A binder at this site on the YafQ family toxin of a Levilactobacillus type II toxin-antitoxin system faced mixed chemistry: strands that set charged side chains beside hydrophobic ones, and a lysine-rich tail ending in phenylalanine. All structures and outcomes here were computed, and none was confirmed by experiment.

Target sequence: MTKIKIRQTRTFKRELKTLGKQHYPVSLIADCIQAIVTKDNAKKARIHDHALQGQWQGFREFHPARLQKHHGHYDGWIVIYQIDQSILTLTLVTTGSHDVLRIKKKSSF

Starting nanobody: QVQLVESGGGLVQAEGSLRLSCLVSGDIDGLIGVGWYRQAPGKQREFVARIYDDDSIDYADSVRGRFTISKDNSKKTLYLQMGSLQPEDTAVYYCRLRAPGNYWGQGTQVTVSS

The predicted pose of the binder on its target:
């Protein structure tokens, strides 16, 4: 019965919709999340799932396109997420190019 | 420049109630949620409750049904209404804003006497 809850922020939902309209293979995100939550170390290594540093400390990043055999066109596409193990929740935070790490995204309280 | 200031802690008898407040100041980037954690003496800090950016709410099992988290956006204030308090709820309670930068308040002491 231990099951990780998957959440998406409002920002992530918006960005994902935009990437889908641009014909990114957005369905790969679900496969990547499955690999992360089942602790499939081979797939986690393939997508370069790793911890971030600096102001993003406590967050993680992966490259969804690397799950495919030929991924060069979308190799700059990343997903940023966070796991809160105290409540078994994985939150998909933002997605796009690495510019998402530098661009401020204002949030209302 | 984000600051979190907790208030409302104190001494209360078992079965009593207490309301904690957390005033949030500054501009928030990349908000995931706002919530409460607590740390009892000699124990690890543990999750209590959170309101997410989409207004959904999570509670720790140990407080579900007794504690209520809420917020007032116009006052930029997060609340924790604690009812049916027990000595085991004694802890420093921390407000936390989950976002890049990972902000914590200073904590407010809650002590529940038997």
């Amino acid at each position: 019965m231990t099951k990780i809850k998957i959440r998406q922020t409002r920002t992530f939902k918006r960005e994902l919709k935009t990437l889908g309209k641009q014909h990114y293979p957005v369905s790969l995100i679900a496969d990547c999340i499955q690999a992360i939550v089942t602790k499939d170390n081979a797939k986690k290594a393939r997508i370069h799932d790793h911890a971030l540093q600096g102001q993003w400390q406590g967050f993680r990043e992966f490259h969804p396109a690397r799950l495919q055999k030929h991924h060069g066109h979308y190799d700059g596409w990343i997903v940023i997420y966070q796991i809160d193990q105290s409540i078994l929740t994985l939150t998909l935070v933002t997605t796009g190019s690495h510019d998402v790490l530098r661009i401020k995204k204002k949030s209302s309280f | 420049q984000v600051q979190l200031v907790e208030s409302g802690g104190g001494l209360v008898q078992a079965e009593g109630s207490l309301r904690l407040s957390c005033l949030v100041s500054g501009d928030i980037d990349g908000l995931i949620g706002v919530g409460w954690y607590r740390q009892a003496p000699g124990k690890q800090r543990e999750f209590v409750a959170r309101i997410y950016d989409d207004d959904s709410i999570d509670y720790a099992d140990s407080v579900r049904g007794r504690f209520t988290i809420s917020k007032d956006n116009s006052k930029k204030t997060l609340y924790l209404q604690m009812g049916s308090l027990q000595p085991e709820d004694t802890a420093v309670y921390y407000c936390r804003l989950r976002a890049p930068g990972n902000y914590w308040g200073q904590g407010t002491q809650v002590t529940v006497s038997s």

Numbering runs sequentially along each chain rather than by an antibody scheme. Each mutant was compared with the working design, meaning the best so far.

Y52→A, in CDR2, was predicted to be harmless. Alanine still lay against target R7, as tyrosine had, which suggested that the ring was dispensable. Binder R50 lost its salt bridge to target D84 and approached the like-charged R7. Tyrosine was retained.

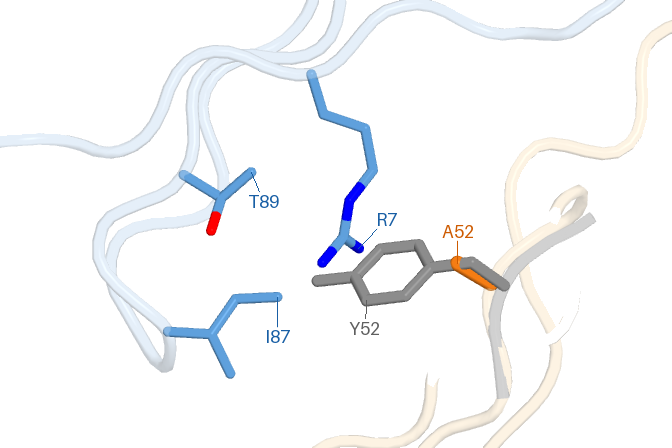
Y52→A beside target R7, I87 and T89, with the old side chain gray, the new one orange and target residues blue. These views use one predicted model apiece and draw its polar contacts as dashes; the description keeps to bonds found in a majority of the models.

V34→I, in CDR1, was computed to be neutral and was set aside. Both side chains rested against the target's terminal F109, and the extra methyl group found no new partner.

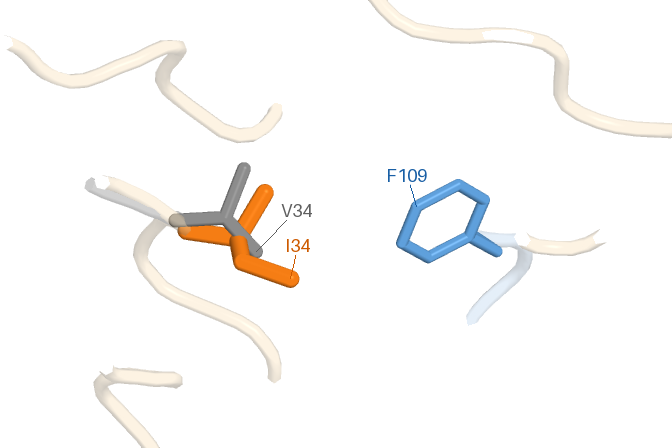
V34→I with target F109.

Lengthening a CDR2 acid with D53→E was predicted to make little difference. Glutamate preserved the salt bridge to target R7, the packing against T9 and the hydrogen bond to the R10 backbone. Its own backbone also bonded to R10, without evident benefit, and aspartate stayed.

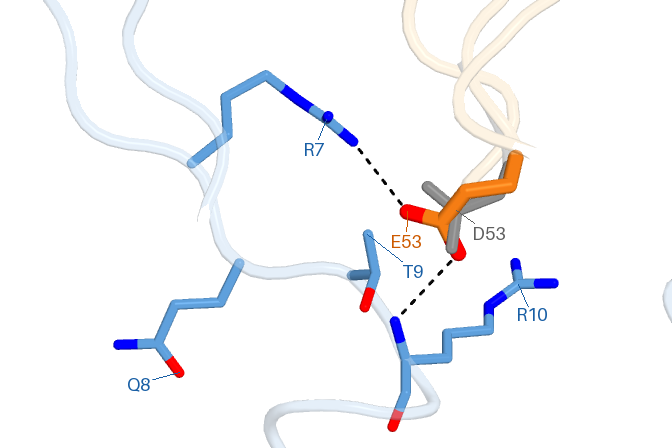
D53→E with target R7, T9 and R10.

S56→L, also in CDR2, was computed to be unfavorable and was dropped. Either residue only grazed target R7, but in the mutant binder D53 lost its salt bridge to R7, and binder R98 its bridge to target D84. These indirect losses may have outweighed a new contact between binder L31 and target F109.

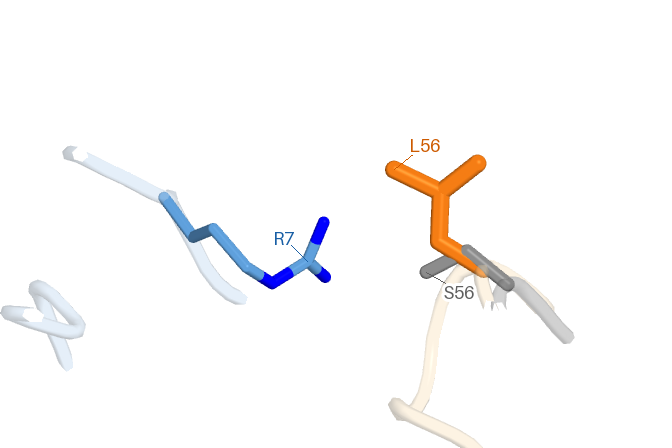
S56→L with target R7.

The neighboring substitution D55→S was predicted to be harmless, though it was not adopted. Aspartate had only brushed target R10, and serine found no lasting partner. Along the target's tail, binder G30 and L31 lost hydrogen bonds while D29 gained contact with target I103.

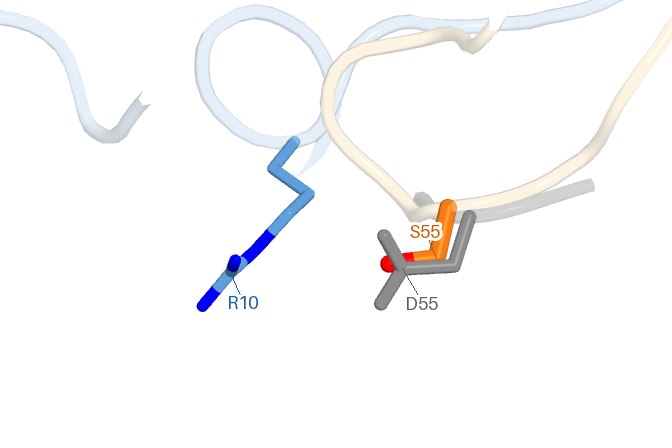
D55→S with target R10.

R98→N, in CDR3, was computed to be favorable and entered the working design. Arginine had hydrogen-bonded to target Q82 and formed a salt bridge with D84, whereas asparagine kept only the Q82 bond. Elsewhere, binder D54 gained packing and a backbone hydrogen bond with target R10. A compact polar residue may have let the nanobody settle better, even at the price of a salt bridge.

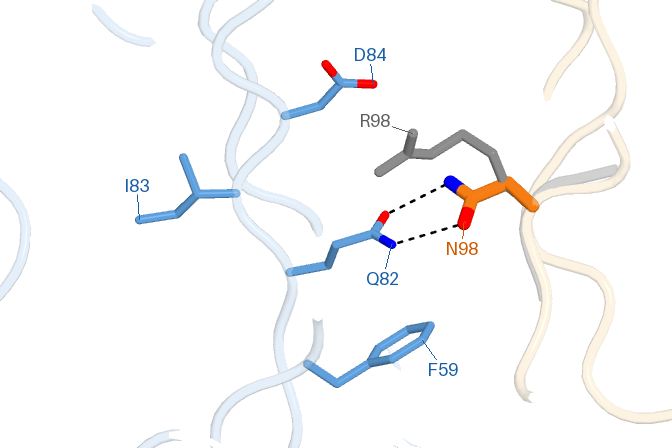
R98→N with target F59, Q82 and D84.

On this new background, V34→I was again predicted to be neutral. Isoleucine met target F109 just as valine did, so valine remained.

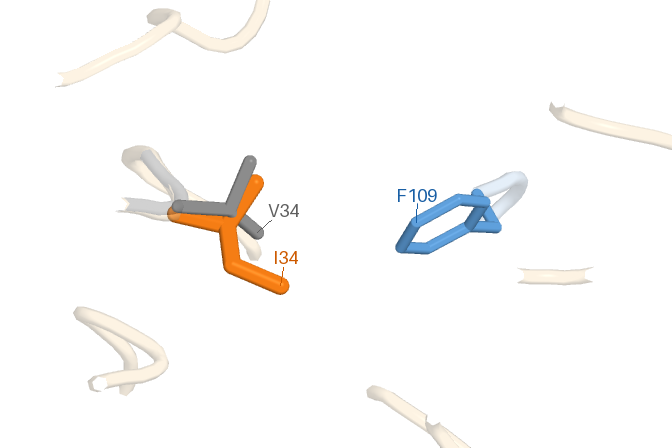
V34→I in the N98 background, with target F109.

For S56→R, the computed effect was negligible, and serine was kept. Arginine gave up the faint contact with target R7 and made no steady replacement. Binder Y52 gained contact with target I87, while D54 lost its backbone hydrogen bond to target R10.

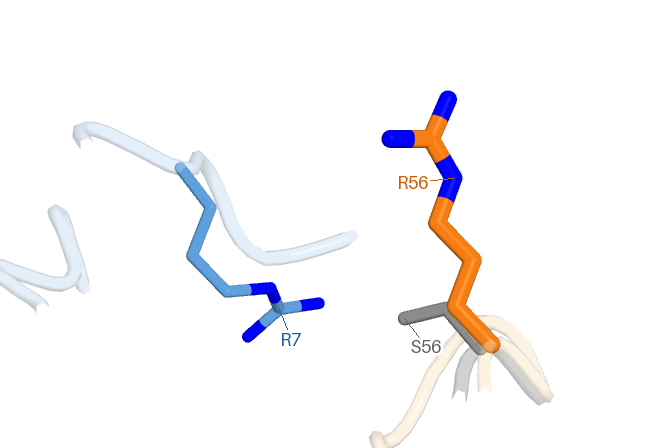
S56→R with target R7.

Reversing a CDR1 charge with D29→R was predicted to be helpful. Aspartate had leaned on target K104, whereas arginine lay against I103 and K106 and hydrogen-bonded to the K104 backbone. Binder D27 also regained a salt bridge to target K106, and I28 packed against target S107. Although the tail was already positive, arginine's reach and ability to donate hydrogen bonds probably mattered more than net charge. R29 joined N98 in the working design.

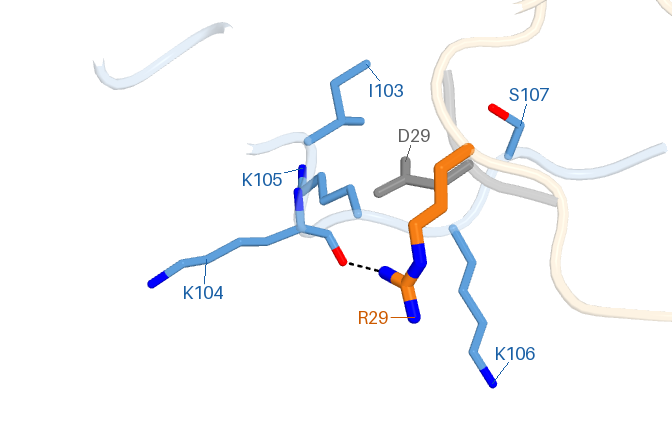
D29→R with target I103 through S107.

N98→L was predicted to be harmful, and asparagine stayed. Leucine is similar in size, but its side chain cannot hydrogen-bond, and it scarcely reached target Q82. Binder Y37 also lost its hydrogen bond to target S86, and binder R96 its salt bridge to target D84. This patch seemed to need a polar partner.

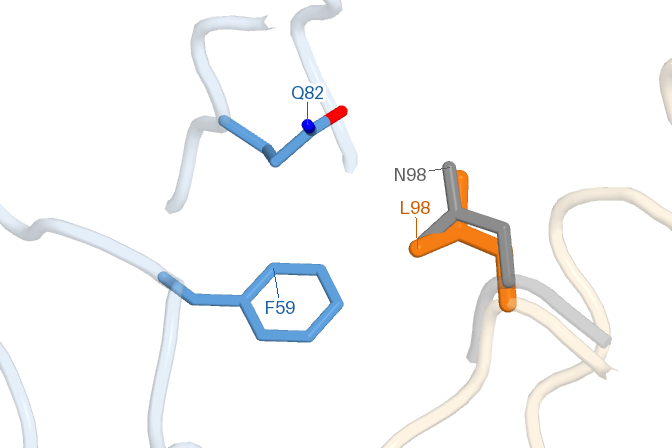
N98→L with target F59 and Q82.

Removing a hydroxyl with Y52→F was computed to be neutral. The ring still lay against target R7 and now also touched I87. R7 gained a hydrogen bond with binder S56 but lost its salt bridge with binder D53, perhaps an even trade. The working design was unchanged.

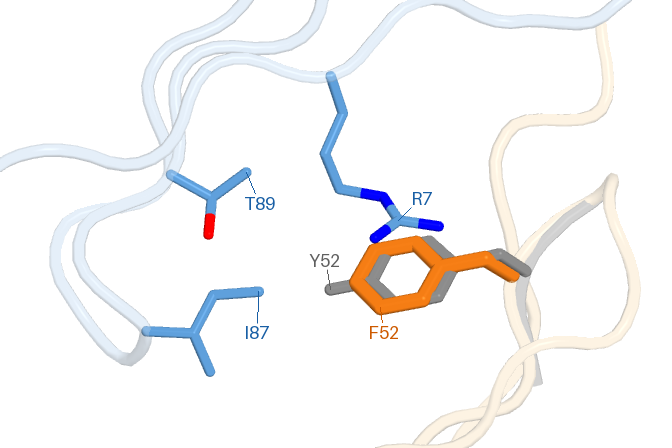
Y52→F with target R7, I87 and T89.

At the same position, Y52→D was computed to be favorable and was carried forward with R29 and N98. Aspartate kept the packing against target R7 and added a salt bridge to it. Since alanine and phenylalanine had changed little, the negative charge was the likely source of the gain. It came despite the loss of salt bridges from binder R50 to target D84 and from binder D58 to target K5, and despite R50 approaching the like-charged K5.

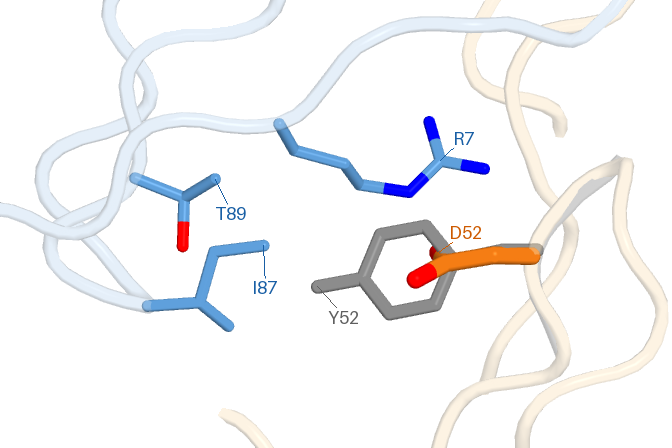
Y52→D with target R7, I87 and T89.

G30→Q, in CDR1, was predicted to be harmless but was not kept. Both residues hydrogen-bonded to target S107 through their backbone, an interaction that needs no side chain. New contacts from binder I28 and L31 to target F109 brought no clear advantage.

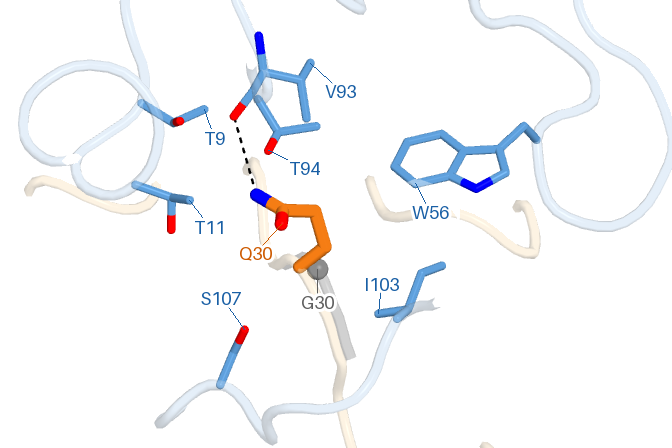
G30→Q with target residues including W56, I103 and S107.

Neutralizing a CDR2 acid with D54→Q left the prediction about level. The salt bridge to target R7 disappeared, but glutamine stayed against R10 and hydrogen-bonded to K13 and the Q8 backbone. Those bonds may have compensated, even as binder D55 lost a salt bridge to target R10. Aspartate was retained.

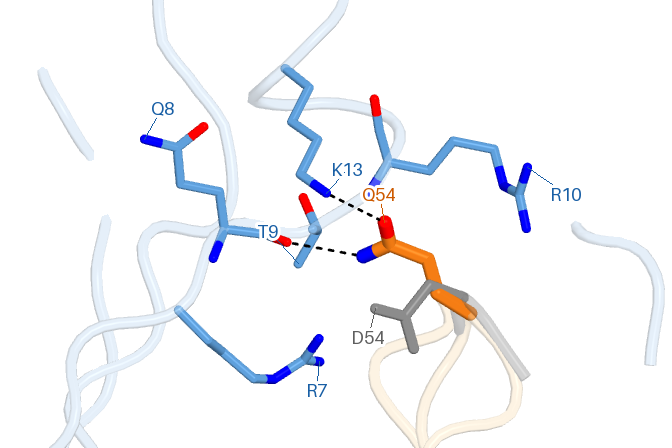
D54→Q with target R7, Q8, R10 and K13.

P100→A, in CDR3, was computed to be neutral, and proline remained. Proline had touched target Q55, W56 and I103, while alanine reached only W56. CDR1 also rearranged along the tail, with binder I28 switching its backbone pairing from target S107 to K105.

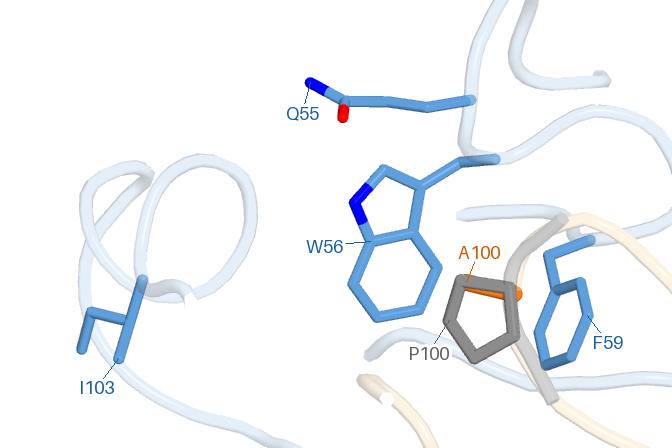
P100→A with target Q55, W56 and I103.

L97→E, also in CDR3, was predicted to be harmful and was discarded. Leucine had only skimmed target F109, and glutamate gained a hydrogen bond to S108. However, binder D27 lost its salt bridge to target K106, and binder R29 its bond to the K104 backbone. The disturbed hold on the tail may have cost more than the new contacts supplied.

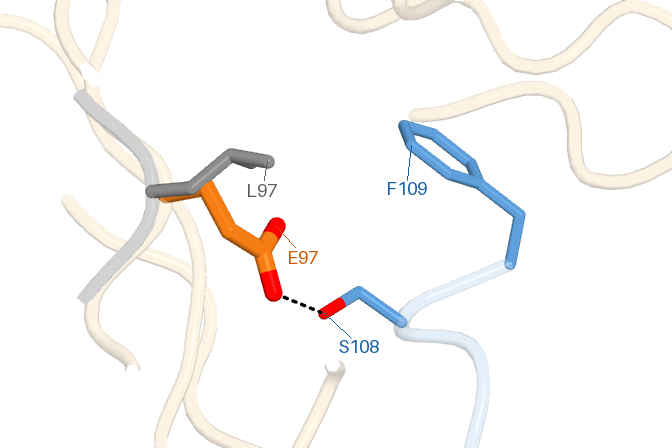
L97→E with target S108 and F109.

The best design overall carried D29→R/Y52→D/R98→N. It was computed to be far more favorable than the starting nanobody, with a confidently predicted interface.

Final sequence: QVQLVESGGGLVQAEGSLRLSCLVSGDIRGLIGVGWYRQAPGKQREFVARIDDDDSIDYADSVRGRFTISKDNSKKTLYLQMGSLQPEDTAVYYCRLNAPGNYWGQGTQVTVSS

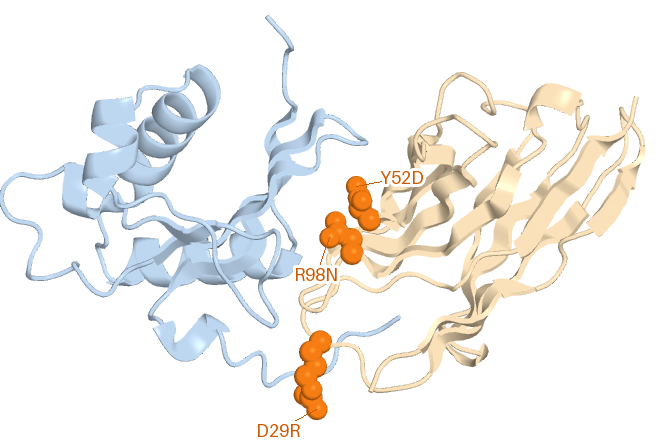
The final complex, with the target pale blue, the binder pale orange and the substituted side chains R29, D52 and N98 as orange spheres.

The predictions favored an acidic CDR2 facing target R7 and R10, particularly aspartate at binder position 52, with glutamate tolerated at 53 and glutamine at 54. Opposite target Q82, they favored a compact hydrogen-bonding residue at 98. Along the target's tail, they favored arginine at binder position 29, accompanied by the salt bridge from binder D27 and backbone hydrogen bonds from CDR1. Other contacts were never tested by substitution: binder I32 lay against target F59 and V93, framework F47 against target I87, and framework V24, K71 and N73 around target F109.

The choices to avoid, by these predictions, were leucine at binder positions 56 or 98 and glutamate at 97, each of which came with the loss of polar contacts elsewhere in the interface. Extra bulk at 30 or 34 was tolerated but offered no predicted gain.